# Nanobody edits at the helical face of a BolA protein

The target, a BolA family protein from Candidatus Bealeia paramacronuclearis: MKKIHSKMPMREKIEKKLKTALDPQSLEVIDESHLHQGHSGSKSSGETHYFVRIGSAVFKNMNRIQQHRKVYEVLERELQSGVHALRIEVIAEA

The starting nanobody: QVQLQESGGGLVQAGGSLRLSCAASGSVSTDYIMTWYRQAPGKQREWVATMLTESRILYASSVEGRFTLSRDNAKNTVYLQMNSLKPEDTAVYYCNLLTVQGDYWGQGTQVTVSS

Structure prediction before any mutation:
Amino acid sequence: MKKIHSKMPMREKIEKKLKTALDPQSLEVIDESHLHQGHSGSKSSGETHYFVRIGSAVFKNMNRIQQHRKVYEVLERELQSGVHALRIEVIAEA
Amino acid sequence: QVQLQESGGGLVQAGGSLRLSCAASGSVSTDYIMTWYRQAPGKQREWVATMLTESRILYASSVEGRFTLSRDNAKNTVYLQMNSLKPEDTAVYYCNLLTVQGDYWGQGTQVTVSS
């Protein structure tokens, strides 16, 4: 049985933390939990697998690994508390 | 190209220990992010731990204090030391290596923890 209290959805938590930490010029946070469905279709509650597409001036002098490290560090608590997978695409700021 | 080989899985009694290895062959720099995932039958794949750097390692709360990541750069190998194992840790364990050149996965190694 799930316990649900009034709290911010995980997608919105991720979005808020990335906005606060990285001040992105573009940001998409997409719940991809449906791509990991088992045999029952809607059995997964969602909120476990996310795709983040993000562009920020913070990434300007970072290589791909440094960019990924930065996003992981911002979302450390979310990774530890329910996010089972995080795919990241960093958008170049031309 | 980088190829990853997991090893060290097996059958162990609850409370026991195993050390998994993820060995990289080919030309790989030491600047990478290494992640262990696990997947039990009928369940979604679950994040276990990520080595962001040698000194910055993140663990899922379900394994923190019991599992330890380390690496041996001379051997191009990352280790997952698993202590105080529980039946809930039973899964296929996969290593993933994110590098400047690409994103690489191993084939998995089975860990079975009997009660």
């Amino acid at each position: 049985m799930k316990k649900i209290h009034s709290k911010m959805p995980m997608r919105e938590k991720i979005e808020k933390k990335l906005k606060t930490a990285l001040d992105p010029q573009s940001l998409e946070v997409i719940d991809e939990s449906h791509l990991h469905q088992g045999h029952s279709g809607s059995k997964s509650s969602g909120e476990t697998h996310y795709f983040v597409r993000i562009g920020s001036a913070v990434f300007k002098n970072m290589n791909r690994i440094q960019q990924h490290r930065k996003v992981y560090e911002v979302l450390e608590r979310e990774l530890q508390s329910g996010v089972h997978a995080l795919r990241i695409e960093v958008i170049a700021e031309a | 190209q980088v190829q990853l080989q997991e090893s060290g899985g097996g059958l162990v009694q609850a409370g026991g220990s195993l050390r998994l290895s993820c060995a990289a062959s080919g030309s790989v720099s030491t600047d990478y992010i290494m992640t262990w995932y696990r997947q039990a039958p009928g369940k979604q794949r679950e994040w276990v731990a990520t080595m962001l750097t040698e000194s910055r390692i993140l663990y899922a709360s379900s394994v923190e204090g019991r599992f330890t990541l380390s690496r041996d750069n001379a051997k191009n190998t990352v280790y997952l030391q698993m202590n105080s194992l529980k039946p809930e840790d039973t899964a296929v364990y996969y290593c993933n290596l994110l590098t400047v050149q690409g994103d690489y996965w191993g084939q998995g190694t089975q860990v079975t923890v009997s009660s």

The site centres on a helical stretch of the target running from Arg64 to Gln80, with His49, His84 and nearby strand and loop residues alongside. Numbering is sequential along each chain, with no antibody scheme. All structures and outcomes here come from prediction, with no assay behind them. Each trial edits the nanobody and is compared with the best design so far.

## CDR2 and CDR3 along the helices

What does L58V+L98I+D103E do? Binder Leu58 rests on target Glu76, Leu98 lies against target Arg64, Ile65 and His68, and Asp103 grazes target Arg64. The result is a predicted loss. No reliable pose emerges, so the cause stays open.

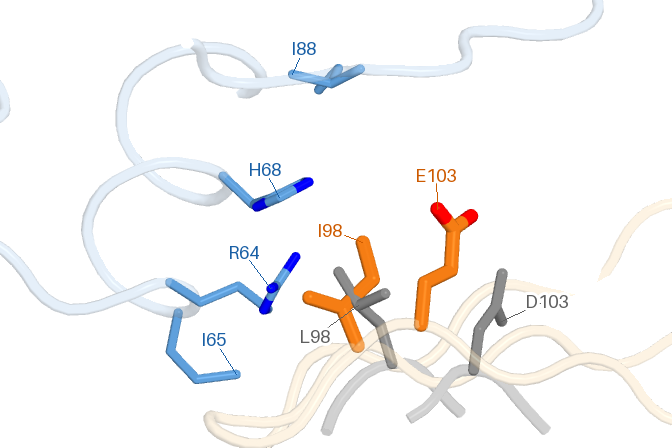
L98I and D103E near target Arg64, Ile65 and His68, with old side chains gray, new ones orange and target residues blue. These views use one predicted model apiece and draw its polar contacts as dashes; some don't hold up in repeat predictions, and the text doesn't count them.

How does L58D+G102A+D103S fare? Binder Leu58 meets target Glu76, while Gly102 and Asp103 only brush target Arg64. The calculation disfavors it and cannot place the binder with confidence. An aspartate beside Glu76 may be repelled, though the other edits could matter too.

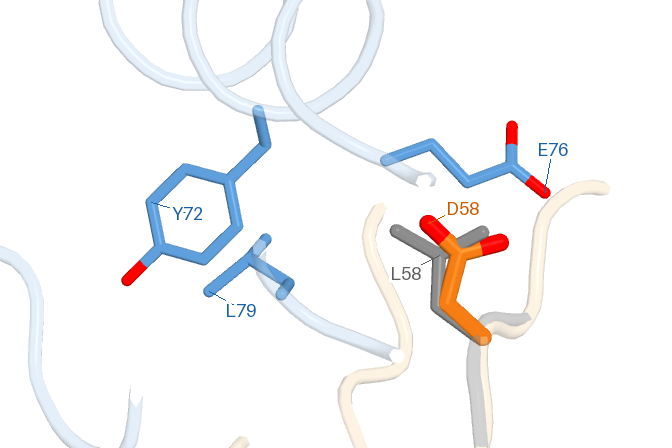
L58D laid onto the earlier pose, near target Tyr72, Glu76 and Leu79.

What about L52F+L98I? Binder Leu52 packs against target Arg69 and Tyr72 and has a backbone hydrogen bond with Arg69, while Leu98 covers target Arg64, Ile65 and His68. The variant is predicted to bind more weakly. Its pose is uncertain, and either edit could be responsible.

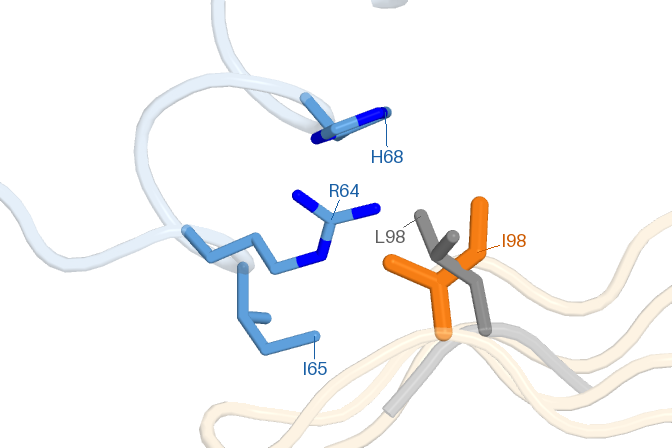
L98I near target Arg64, Ile65 and His68.

What follows from L52T+D103A? The same binder Leu52 changes, along with Asp103 at the edge of target Arg64. This is a predicted loss, with no dependable pose. Threonine may offer too little nonpolar surface to target Tyr72.

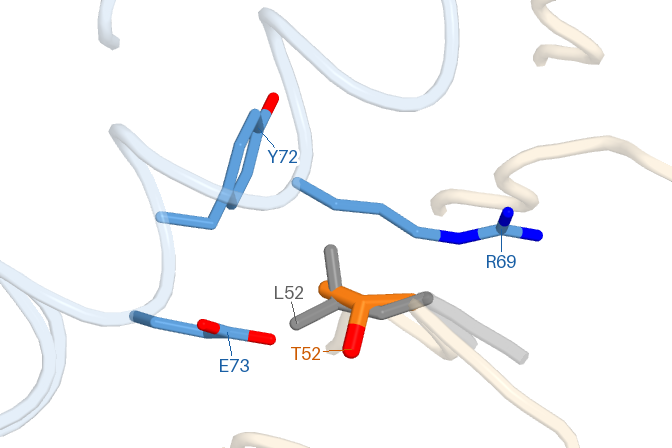
L52T near target Arg69, Tyr72 and Glu73.

How does T50F+T53S compare? Binder Thr50 lies against target Tyr72, and Thr53 against target Arg69. The pair is a predicted gain and becomes the best design so far. Phe50 reaches target Leu79 as well as Tyr72, while Ser53 only skims Arg69. Binder Ile33 gains contact with Tyr72 and Trp47 bonds to the backbone of target Val83, although binder Tyr32 loses its bond with Arg69. The ring plausibly fills a hydrophobic gap, but the two edits are not separated.

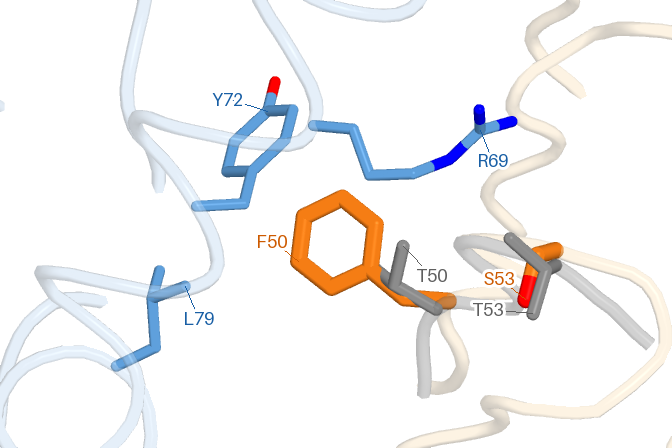
T50F and T53S near target Arg69, Tyr72 and Leu79.

## Around target Ile65 and Arg69

What does D31H+L98F do? Binder Asp31 forms a salt bridge with target Arg69, and Leu98 sits on target Ile65 and His68. A large predicted loss follows, with no trustworthy pose. Histidine gives up the negative charge, and phenylalanine may crowd the helix.

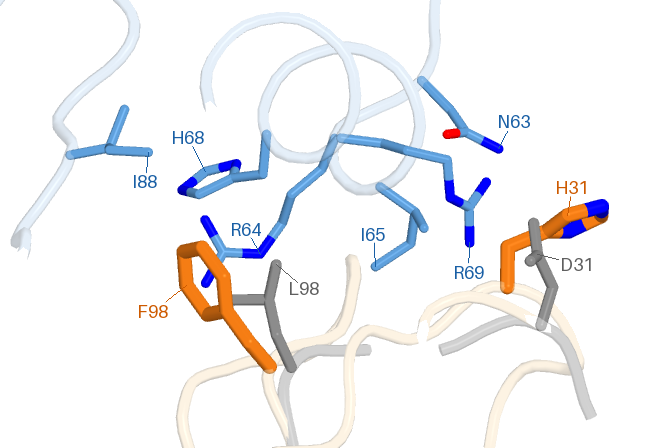
D31H and L98F laid onto the earlier pose, near target Ile65, His68 and Arg69.

How does I33Y+S53F fare? Binder Ile33 nestles among target Ile65, His68, Arg69 and Tyr72, while Ser53 grazes Arg69. The calculation strongly disfavors the pair and finds no convincing placement. An enclosed position such as 33 may lack room for a ring.

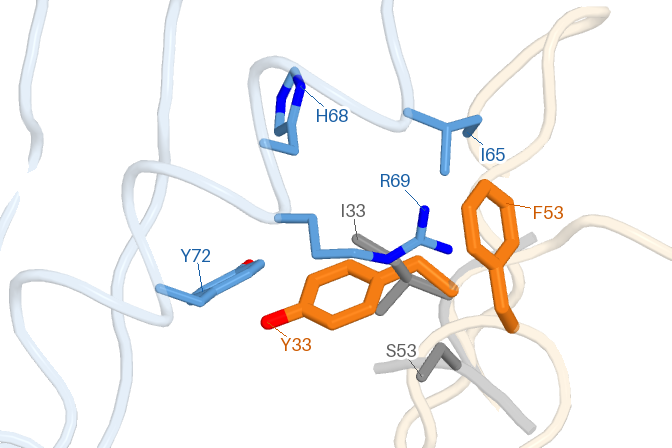
I33Y and S53F laid onto the earlier pose, near target Ile65, His68, Arg69 and Tyr72.

What comes of R56M+T99S+V100F? Binder Arg56 pairs with target Glu73 and Glu76, Thr99 has a backbone hydrogen bond with target Arg64, and Val100 brushes target Asn63, Arg64 and Ile65. The variant is predicted to bind more weakly. Met56 merely rests on Glu73, Ser99 loses the bond, and Phe100 leans on Asn63. The added packing probably cannot repay the lost polar contacts.

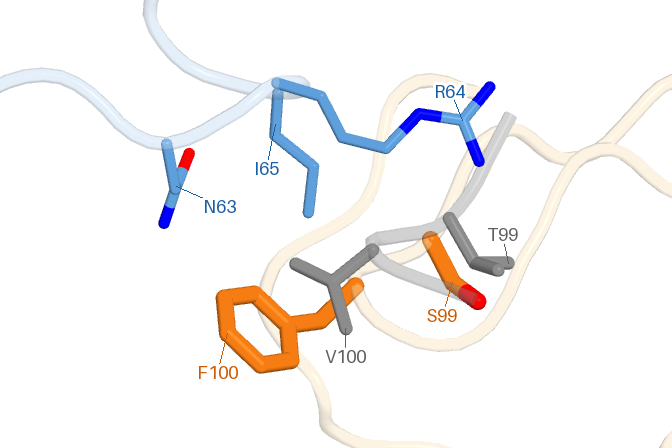
V100F and T99S near target Asn63, Arg64 and Ile65.

And I33Y+L52F? Binder Ile33 and Leu52 both contact target Arg69 and Tyr72. The predicted loss is large, and the pose is unresolved. Both variants carrying Tyr33 fare badly, consistent with crowding, though neither tests it alone.

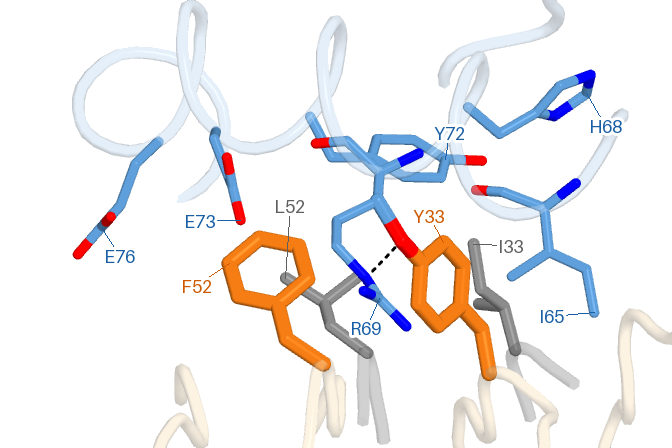
I33Y and L52F near target Ile65, His68, Arg69 and Tyr72.

What happens with D31W+L98H+V100H? Binder Asp31 pairs with target Arg69, Leu98 covers target Ile65 and His68, and Val100 lightly touches target residues 63 to 65. Binding is predicted to be much weaker, and no pose is credible. Losing the acid and putting a polar ring at 98 are both plausible causes.

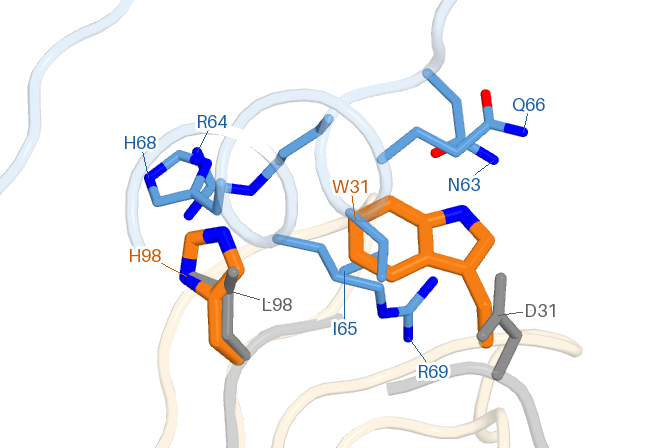
L98H and D31W laid onto the earlier pose, near target Ile65, His68 and Arg69.

## The acidic patch and target Arg64

How does R56K+L58V compare? Binder Arg56 bridges to target Glu73 and Glu76, and Leu58 rests on Glu76. The calculation disfavors the pair. Lys56 keeps only the Glu76 bridge, Val58 touches Glu76 and target Gln80, and binder Ile33 leaves target Tyr72. The shorter valine may let the packing shift.

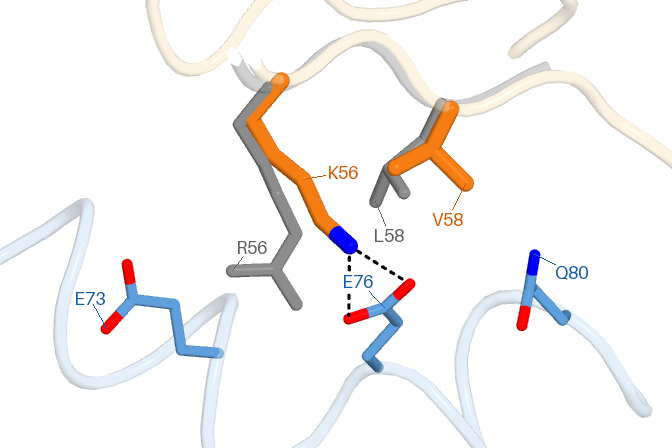
L58V and R56K near target Glu73, Glu76 and Gln80.

What about R56K+G102D? Binder Arg56 again starts between the two target glutamates, and Gly102 hardly reaches target Arg64. This variant is predicted to bind more tightly and is carried forward. Lys56 pairs with target Glu76, Asp102 gains a backbone hydrogen bond with Arg64, and binder Asp31 now meets target Ile65. Lysine can evidently serve here, which points to Val58 as the likelier problem in the previous trial.

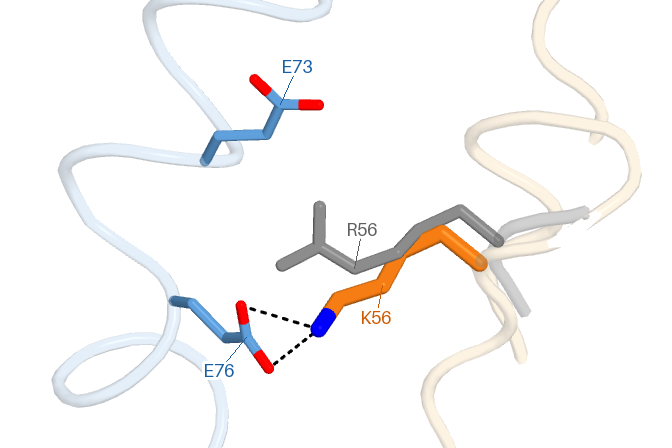
R56K near target Glu73 and Glu76.

What does S29G+L98I+D102G do? Binder Ser29 has no lasting target contact, Leu98 lies on target Arg64, Ile65 and His68, and Asp102 has its backbone bond with Arg64. The calculation favors the set, making it the best design so far. Ile98 packs on His68 and target Tyr72, Gly102 loses the bond, and Gly29 stays clear of the target. Closer packing around Tyr72 may help. L98I also appeared in two predicted losses, so its value may depend on partner edits or on Phe50 being present.

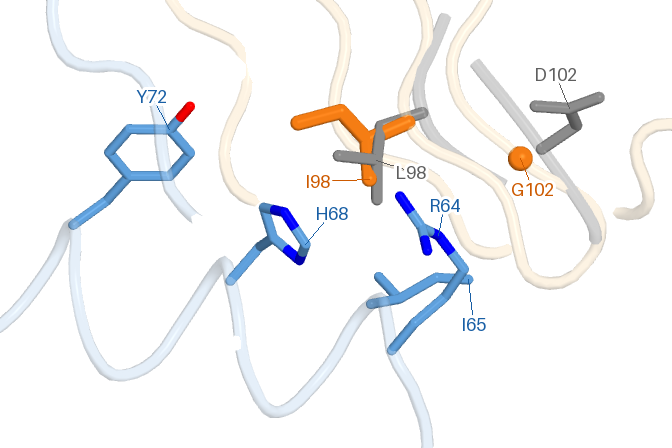
L98I and D102G near target Arg64, Ile65, His68 and Tyr72.

## Around target Tyr72

What follows from F50T+I98L? Binder Phe50 spans target Tyr72 and Leu79, and Ile98 touches target His68 and Tyr72. Restoring the starting residues brings a large predicted loss. Thr50 keeps only Tyr72, and Leu98 trades Tyr72 for target Ile65. Binder Ile33 also leaves Tyr72, and Trp47 loses its bonds to the backbones of target Leu79 and Val83. Binder Tyr37 and Leu52 gain packing on target Ala85 and Arg69 respectively, apparently too little to compensate. Together, Phe50 and Ile98 seem to organize the surrounding interface.

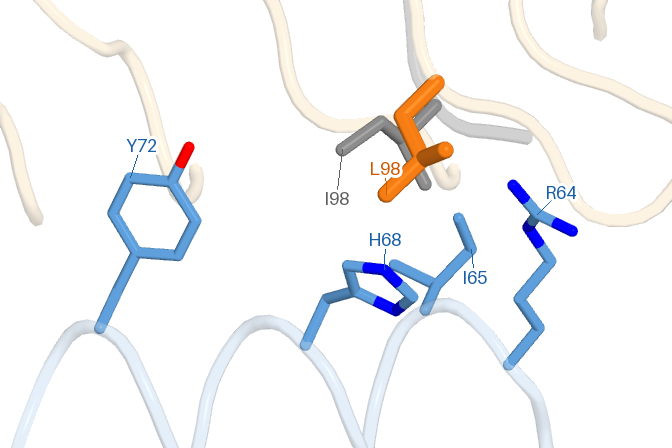
I98L near target Arg64, Ile65, His68 and Tyr72.

How does F50Q+L52F+T99K fare? Binder Phe50 and Leu52 both lie on target Tyr72, and Thr99 has its backbone bond with target Arg64. The set is strongly disfavored by the calculation, with no settled pose. Glutamine may suit the hydrophobic patch poorly, and lysine brings like charge near Arg64.

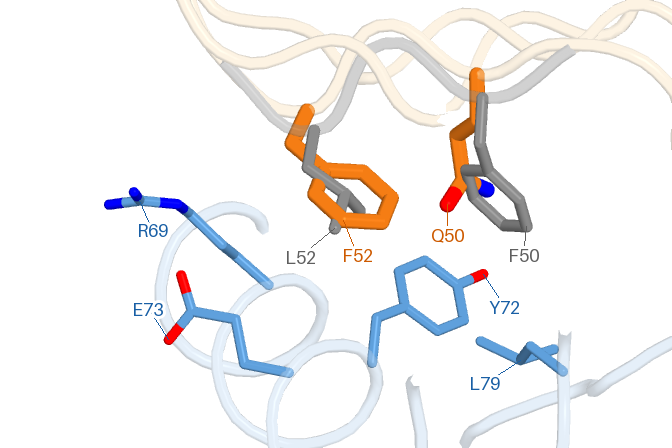
L52F and F50Q near target Arg69, Tyr72 and Leu79.

What comes of L52F+T99Q? Binder Leu52 packs on target Tyr72, and it and Thr99 have backbone bonds with target Arg69 and Arg64 respectively. The pair is predicted to bind far more weakly. Phe52 touches Tyr72 and target Glu73 but loses the Arg69 bond, Gln99 keeps its bond, and binder Val100 leaves target Ile65. Every variant with Phe52 is a predicted loss, suggesting a poor fit, though it is never tested alone.

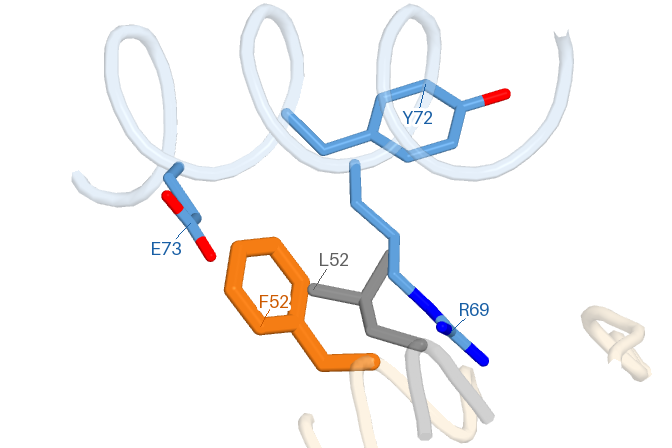
L52F near target Arg69, Tyr72 and Glu73.

## The rim of the site

What does T99I+D103T do? Binder Thr99 has its backbone bond with target Arg64, and Asp103 by now forms a salt bridge with that arginine. The outcome is a predicted gain, and both edits are kept. Ile99 retains the backbone bond, Thr103 hydrogen-bonds to Arg64, and binder Gly102 adds a backbone bond to it, while Asp31 leaves target Ile65. The loop may fit Arg64 better, enough to offset the lost charge pair.

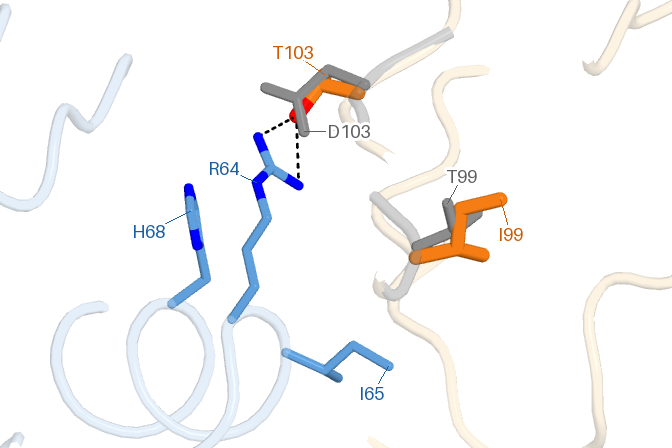
T99I and D103T near target Arg64, Ile65 and His68.

How does S53A+L58R compare? Binder Ser53 now packs on target Arg69, and Leu58 on target Glu76. The calculation disfavors the pair. Arg58 forms a salt bridge with Glu76, binder Lys56 switches to target Glu73, and Ala53 only grazes Arg69. Despite some added packing elsewhere, binder Ile33 and Ile98 both leave target Tyr72, which may cost more than the new bridge provides.

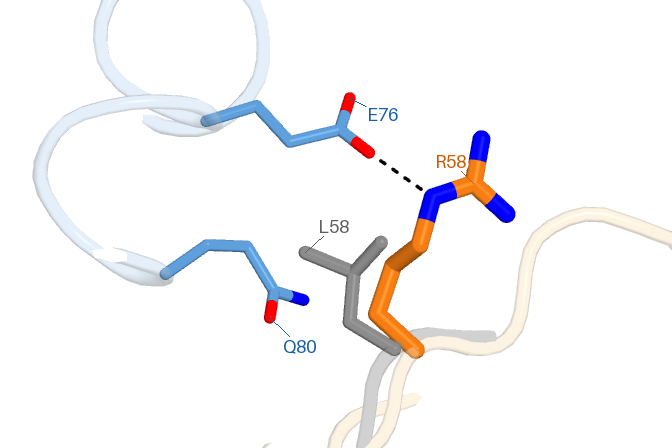
L58R near target Glu76 and Gln80.

What about Y32F+V100R? Binder Tyr32 brushes target Ile65 and Arg69, and Val100 rests on Ile65. Predicted binding is essentially unchanged, and neither edit is kept. Phe32 remains marginal, while Arg100 touches Ile65 and target Asn63. Both positions are probably peripheral enough to accept these changes.

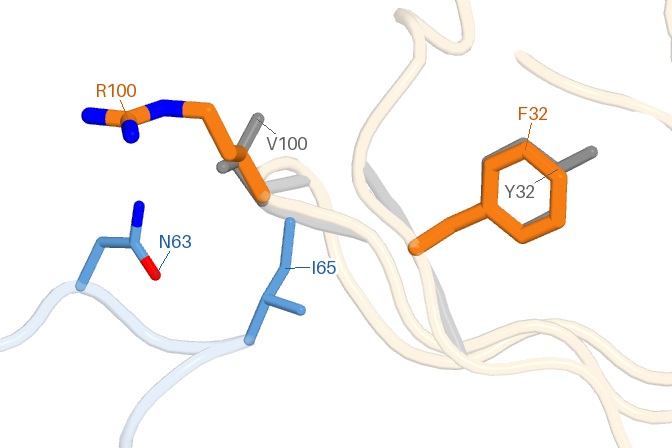
V100R and Y32F near target Asn63 and Ile65.

## What the target wants

The best design overall carries S29G+T50F+T53S+R56K+L98I+T99I+D103T. It has a confidently modelled interface and is predicted to bind far more tightly than the start.

Its sequence: QVQLQESGGGLVQAGGSLRLSCAASGSVGTDYIMTWYRQAPGKQREWVAFMLSESKILYASSVEGRFTLSRDNAKNTVYLQMNSLKPEDTAVYYCNLIIVQGTYWGQGTQVTVSS

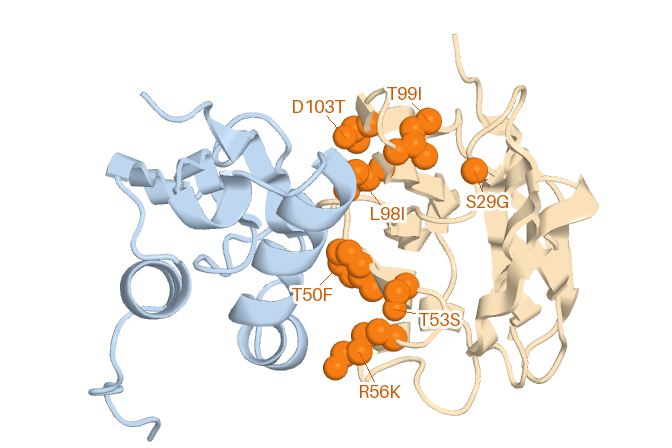
The final complex, with the target pale blue, the binder pale orange and side chains that differ from the start as orange spheres.

The predictions favor a hydrophobic cluster around target Tyr72: an aromatic residue at binder position 50, with aliphatic Ile33, Leu52 and Ile98 beside it. Next to this cluster, binder Trp47 packs on target Leu79 and His84 and hydrogen-bonds to the target backbone, though it was never varied.

Around that core, they favor an acid at binder position 31 for target Arg69, a small polar residue at 53, and a base at 56 with leucine at 58 for target Glu76. Target Arg64 is well served by hydrogen bonds from binder Ile99, Gly102 and Thr103, without a salt bridge. Binder positions 32 and 100 appear more forgiving.

The calculation disfavors variants that put rings at binder positions 31, 33, 52 or 98, replace Leu58, remove the charge at 56 or give up Phe50. Because edits always come in groups, these preferences are inferred from combinations.